Scientist: The target is the coatomer subunit delta from Dikarya, with this sequence: MVVLAASICTKGGKPVISRQFREMPRSRIDRLLTSFPKLIPANSQHTSIEAQDVCYVYQLLEDLYILLITNKGSNILQDIDTLHLFVS

The starting design is an 83-residue minibinder: DEEEIEDLFAIAFIAVAVKFIRAALKSKNPKPSLKKIKKAFKKFFKYIKESSNDYETFDDEETFFEYLEEEVKRKEKEEEEKD

Where does it sit?

Colleague: Its first helix lies across a largely hydrophobic surface that includes target Ala6, Ile8, Phe21, Ile66 and Phe86. A long binder loop and the start of the third helix run alongside target Val16 through Arg26. All the structures and binding effects here are computed predictions, with no laboratory measurement behind them.

Scientist: What does Asp7Tyr + Ala10Phe + Ser52Trp do to the binder?

Colleague: In the first helix, Asp7 hydrogen-bonds to the target's Val3 backbone and forms a salt bridge with its Arg22, while Ala10 rests against target Val3 and Phe21. Loop residue Ser52 hydrogen-bonds to target Arg19. Predicted affinity decreases sharply, and the binder has no reliable placement. Crowding at Ala10 is plausible, but these substitutions are not separated.

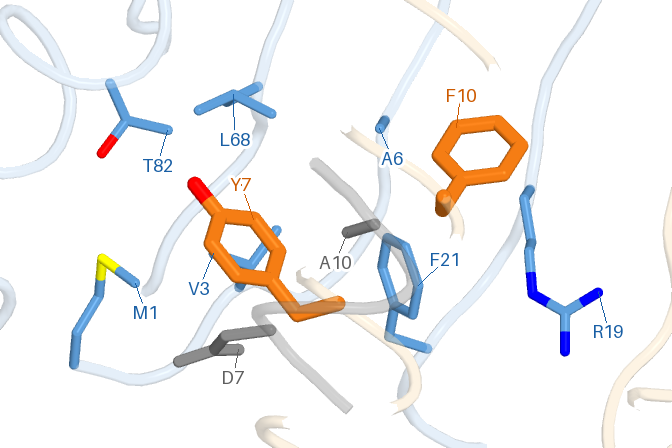
Asp7Tyr and Ala10Phe near target Val3 and Phe21, with old side chains gray, new ones orange and target residues blue. The close-ups each come from a single predicted structure, whose polar contacts are dashed; a bond that most other predictions lack is treated as absent in the text.

Scientist: And Ala10Lys + Ile11Ala?

Colleague: Next to Ala10, Ile11 touches target Met1, Thr82 and Phe86. The modelled interface deteriorates severely, leaving no convincing arrangement. Burying a charge or removing hydrophobic bulk could each be responsible. The starting design remains the current lead.

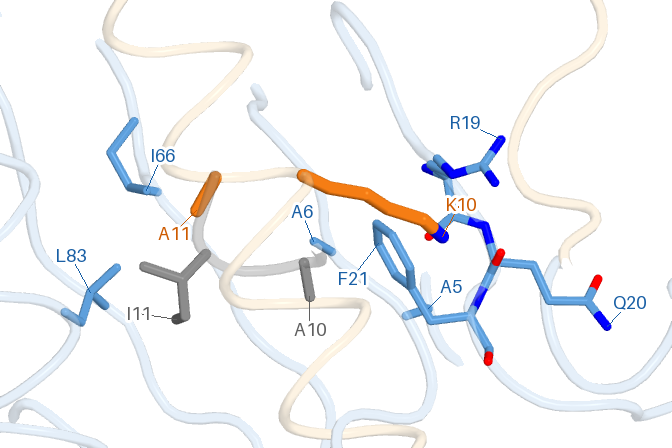
Ala10Lys and Ile11Ala, overlaid on the earlier pose, near target Ala6, Phe21 and Leu83.

Scientist: What about Ile14Leu + Phe58Leu?

Colleague: Helical Ile14 meets target Ala6, Ile8 and Ile66, and loop residue Phe58 meets target Ser18, Arg26, Ile29 and Leu33. Predicted affinity increases, making this the current lead. Leu14 additionally reaches target Leu68 and Phe86, while Leu58 gives up target Leu33. Leucine's shape may fill the hydrophobic surface better at position 14, though either substitution could contribute.

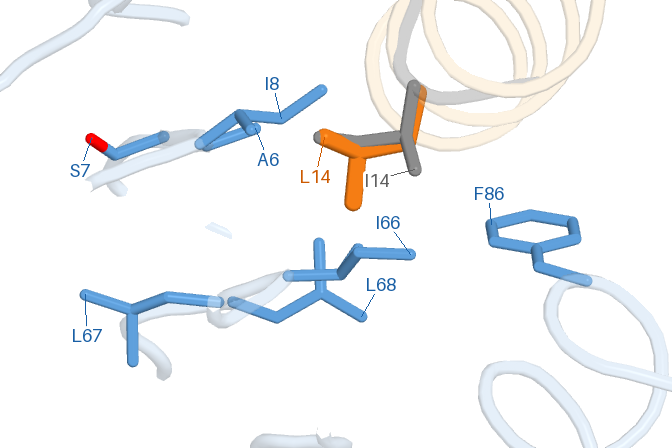
Ile14Leu among target Ala6, Ile8, Ile66, Leu68 and Phe86.

Scientist: How does Ile11His + Tyr67Ile compare?

Colleague: Ile11 lies against target Met1, Thr82 and Phe86, and Tyr67, in the third helix, covers target Val16 and Leu64. The pair is expected to hurt. His11 gains a hydrogen bond to target Asp79 but leaves Met1 and Phe86, and Ile67 loses target Leu64. The polar bond probably cannot repay the lost packing.

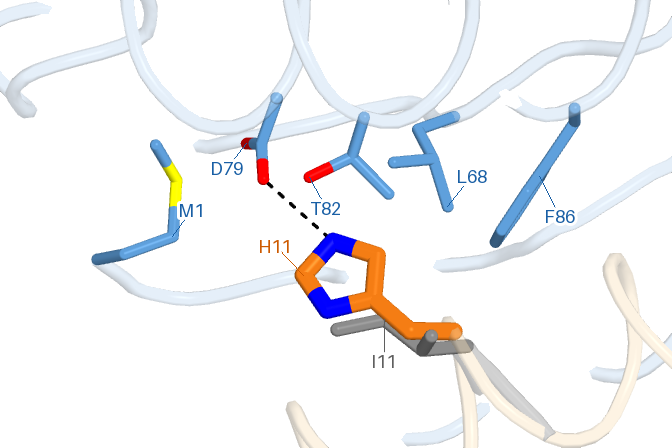
Ile11His beside target Met1, Asp79, Thr82 and Phe86.

Scientist: And Ile11Leu + Phe13Leu?

Colleague: Along with Ile11, this changes first-helix Phe13, which nestles among target Ala6, Ile17, Arg19 and Phe21. Predicted affinity decreases greatly, and no dependable pose emerges. Losing the broad aromatic ring is the likelier cause, though it is not isolated.

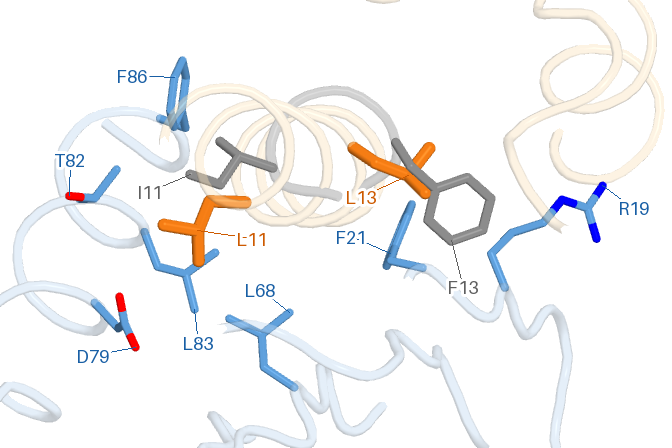
Ile11Leu and Phe13Leu with target Arg19, Phe21, Thr82 and Phe86.

Scientist: What happens with Asp7Tyr + Phe45Trp?

Colleague: Asp7 holds target Val3 and Arg22, while Phe45, in the second helix, only grazes target Ile17. Predicted affinity is about unchanged, so the current lead stays. Tyr7 trades the old polar links for hydrogen bonds to target Asp79 and Thr82, and Trp45 settles against target Ile17. Gains and losses seem to cancel. This also suggests that the earlier collapse involving Asp7Tyr owes more to Ala10Phe or Ser52Trp.

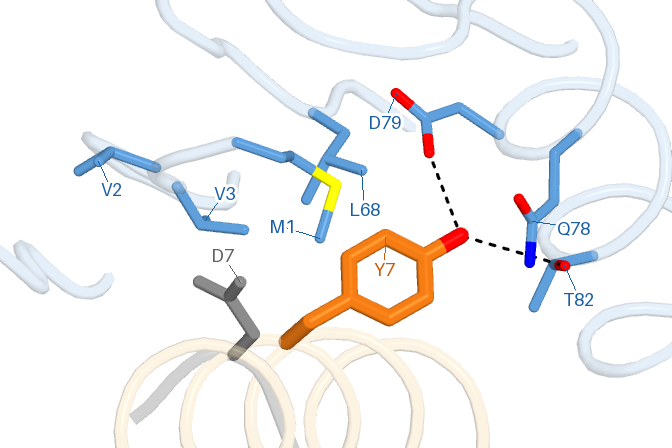
Asp7Tyr near target Met1, Val3, Asp79 and Thr82.

Scientist: What about Tyr55Leu + Leu58Asp in the loop?

Colleague: Tyr55 spans target Gln20 through Glu23, and Leu58 touches target Ser18, Arg26 and Ile29. The modelled interface deteriorates. Leu55 reaches only target Gln20 and Phe21, and Asp58 finds no stable partner. The loop apparently needs side chains large and nonpolar enough to cover this surface.

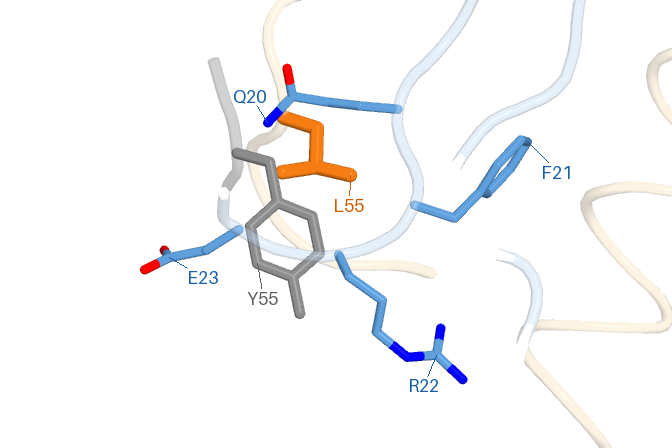
Tyr55Leu alongside target Gln20, Phe21, Arg22 and Glu23.

Scientist: And Phe9Met + Phe64Tyr?

Colleague: First-helix Phe9 leans on target Phe21. Third-helix Phe64 contacts target Val16 and Ile17, with a backbone hydrogen bond to the former. Predicted affinity decreases. Met9 only brushes target Phe21, while Tyr64 keeps the old contacts. Weaker packing at position 9 may matter, but the contacts cannot tell us whether the added hydroxyl also has a cost.

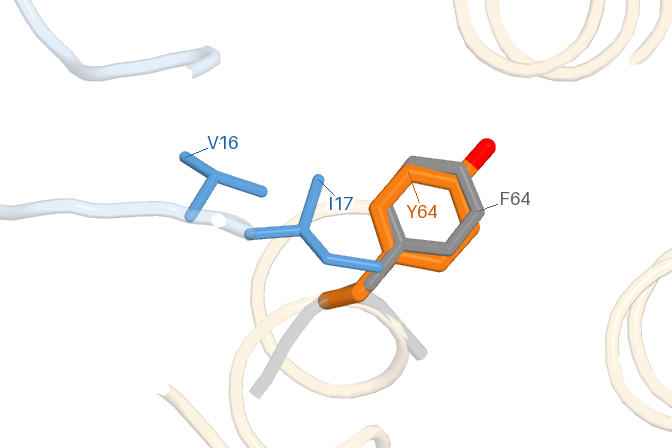
Phe64Tyr beside target Val16 and Ile17.

Scientist: How does Phe9Tyr + Leu14Ile + Phe45Gln fare?

Colleague: Phe9 touches target Phe21, Leu14 sits in the hydrophobic patch, and Phe45 skims target Ile17. The modelled interface is about as good as before, and the variant is not kept. Tyr9 and Gln45 preserve their contacts, while Ile14 touches only target Ala6 and Ile66. That makes it doubtful that leucine at 14 alone explains the earlier gain.

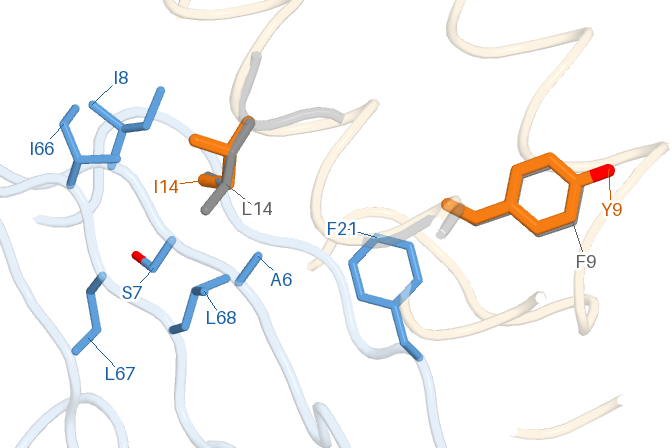
Leu14Ile and Phe9Tyr with target Ala6, Ile8, Phe21 and Ile66.

Scientist: And Phe9Leu + Ile11Leu + Asp59Asn?

Colleague: Phe9 meets target Phe21, Ile11 meets target Met1, Thr82 and Phe86, and loop residue Asp59 has no lasting contact. The modelled interface improves, and all three enter the current lead. Both leucines retain those partners, while Asn59 touches target Ile17 and hydrogen-bonds to the target's Ser18 backbone. That new attachment is a plausible reason, although the leucines may contribute.

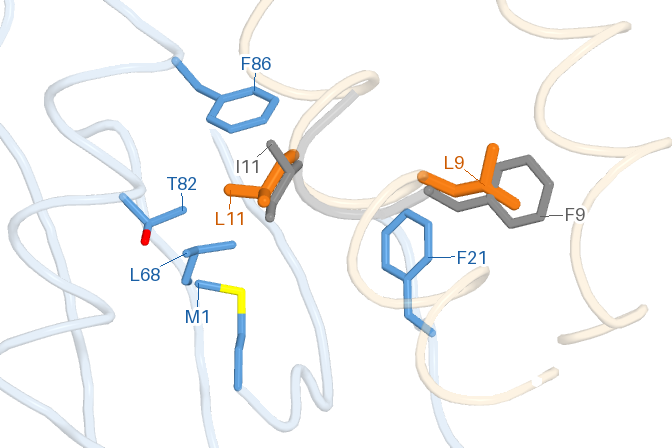
Ile11Leu and Phe9Leu against target Met1, Phe21, Thr82 and Phe86.

Scientist: What does Phe13Trp + Val18Ile do?

Colleague: Phe13 contacts target Ala6, Ile17 through Arg19, and Phe21. Farther along the helix, Val18 touches target Leu61 and Ile66. Together these substitutions are expected to hurt. Both retain their partners, and Ile18 adds target Phe86, so the contacts offer little explanation. The extra bulk may strain a close fit.

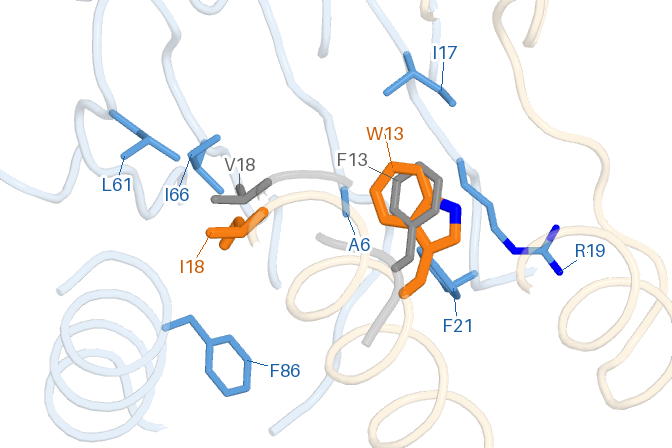
Phe13Trp and Val18Ile near target Ile17, Phe21, Leu61 and Ile66.

Scientist: And Tyr55His + Leu58Val + Tyr67Phe?

Colleague: In the current lead, Tyr55 also hydrogen-bonds to the target's Glu23 backbone, Leu58 touches target Ser18 through Gln20, Arg26 and Ile29, and Tyr67 covers target Val16 and Leu64. Predicted affinity decreases. His55 loses that bond, and Val58 keeps only target Ser18, forming a backbone bond there as binder Asn59 loses its own. Phe67 adds target Thr10, so the loop seems the likelier source of the loss.

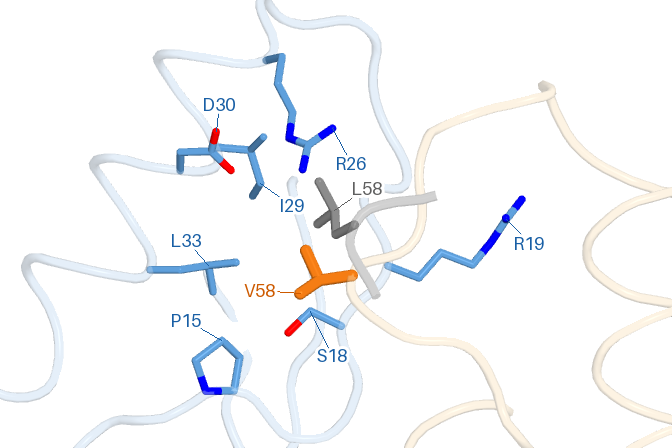
Leu58Val near target Ser18, Arg19, Arg26 and Ile29.

Scientist: What about Phe13Ile + Tyr67Gln?

Colleague: Phe13 sits between target Ile17 and Phe21, and Tyr67 lies over target Val16 and Leu64. The modelled interface deteriorates drastically, with no trustworthy placement. Both variants lacking a ring at position 13 behave this way, which suggests it matters, though each carries another substitution.

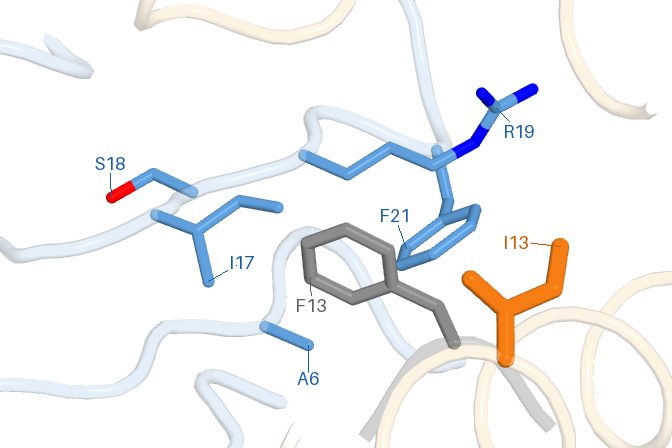
Phe13Ile among target Ala6, Ile17, Ser18, Arg19 and Phe21.

Scientist: And Leu9Phe + Leu11Gln?

Colleague: Leu9 rests on target Phe21, and Leu11 on target Met1, Thr82 and Phe86. Predicted affinity decreases. Phe9 makes only glancing contact, and Gln11 hydrogen-bonds to target Asp79 but loses Met1 and Phe86. This echoes histidine at 11 and points to a preference for a hydrophobic residue.

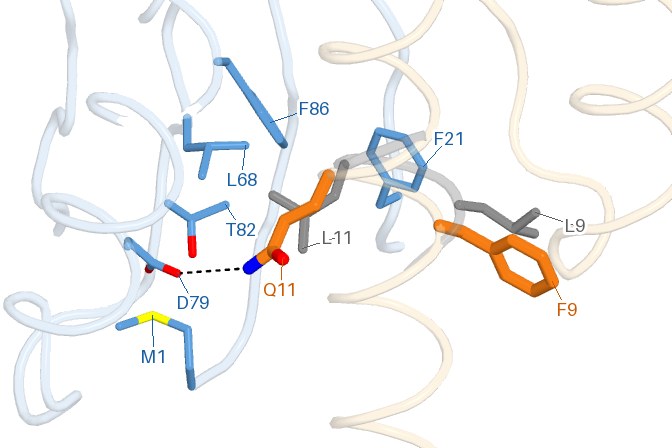
Leu11Gln and Leu9Phe with target Met1, Phe21, Asp79 and Phe86.

Scientist: How about Thr57Asp + Asp60Ser?

Colleague: Both are in the loop, where Thr57 just reaches target Arg26 and Asp60 has no consistent partner. The pair is expected to help and joins the current lead. Asp57 hydrogen-bonds through its backbone to target Arg26, and Ser60 lightly touches target Ile17. Moving the negative charge may seat the loop better, though Asp57 itself shows no salt bridge.

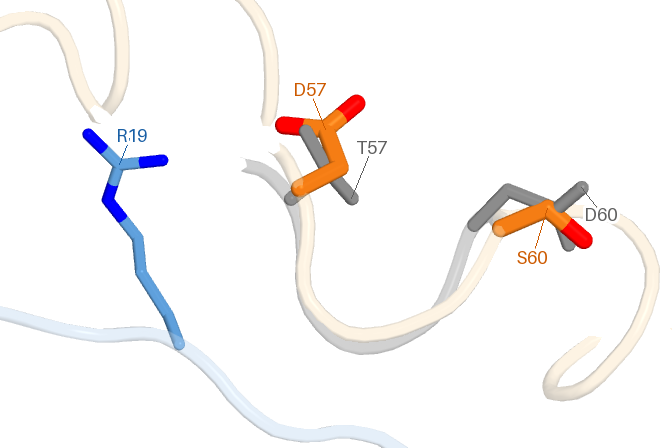
Thr57Asp and Asp60Ser with target Arg19.

Scientist: And Asp7Glu + Phe45Asp + Lys82Asn?

Colleague: Asp7 bonds to target Val3 and Arg22, Phe45 grazes target Ile17 and Arg19, and third-helix Lys82 has no regular contact. The modelled interface deteriorates. Asp45 gains a salt bridge to target Arg19 and Asn82 remains unengaged, but Glu7 loses both polar links and approaches target Asp79. The longer side chain probably misplaces the charge.

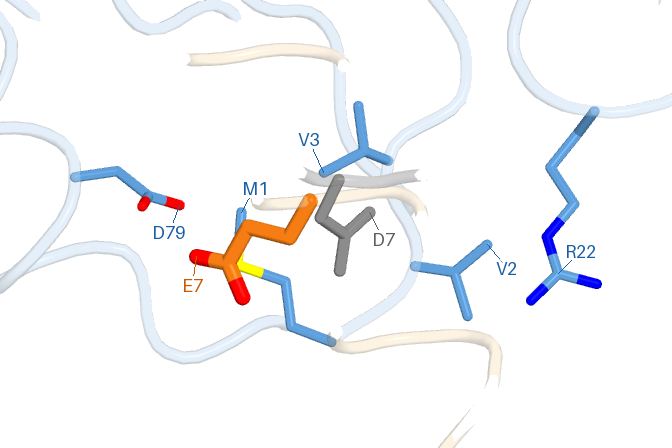
Asp7Glu near target Met1, Val3, Arg22 and Asp79.

Scientist: Which design comes out best?

Colleague: The one carrying Phe9Leu + Ile11Leu + Ile14Leu + Thr57Asp + Phe58Leu + Asp59Asn + Asp60Ser. Its modelled interface improves greatly over the start and is predicted with confidence. Its sequence is: DEEEIEDLLALAFLAVAVKFIRAALKSKNPKPSLKKIKKAFKKFFKYIKESSNDYEDLNSEETFFEYLEEEVKRKEKEEEEKD

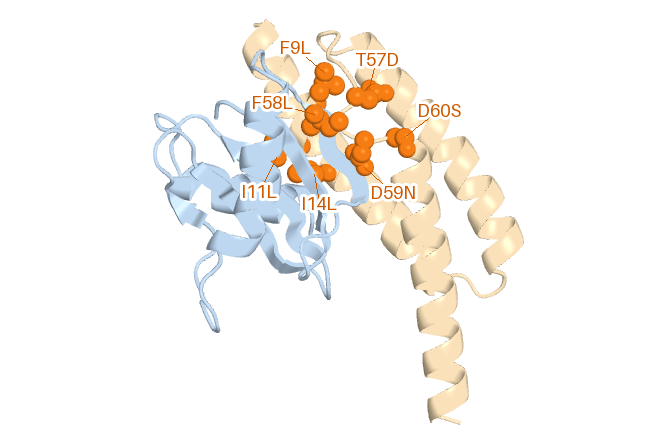
The final complex, with the target pale blue, the binder pale orange and side chains that differ from the start as orange spheres.

Scientist: So what does this target want from a binder?

Colleague: The predictions favor a closely fitted hydrophobic helix: small Ala10, aromatic Phe13 against target Ile17 and Phe21, and aliphatic residues at 9, 11, 14 and 18. Binder Asp7 ties down one end through target Val3 and Arg22, though tyrosine appears tolerated there.

They also favor a loop that combines packing by Tyr55 and Leu58 with hydrogen bonds from Asp57 and Asn59, followed by Phe64 and Tyr67 over target Val16.

Expected to hurt are bulk or charge at binder position 10, polar residues at 11, aliphatic residues or tryptophan at 13, glutamate at 7, and side chains smaller than Tyr55 or Leu58. Because every variant combines substitutions, these preferences for individual positions remain inferences.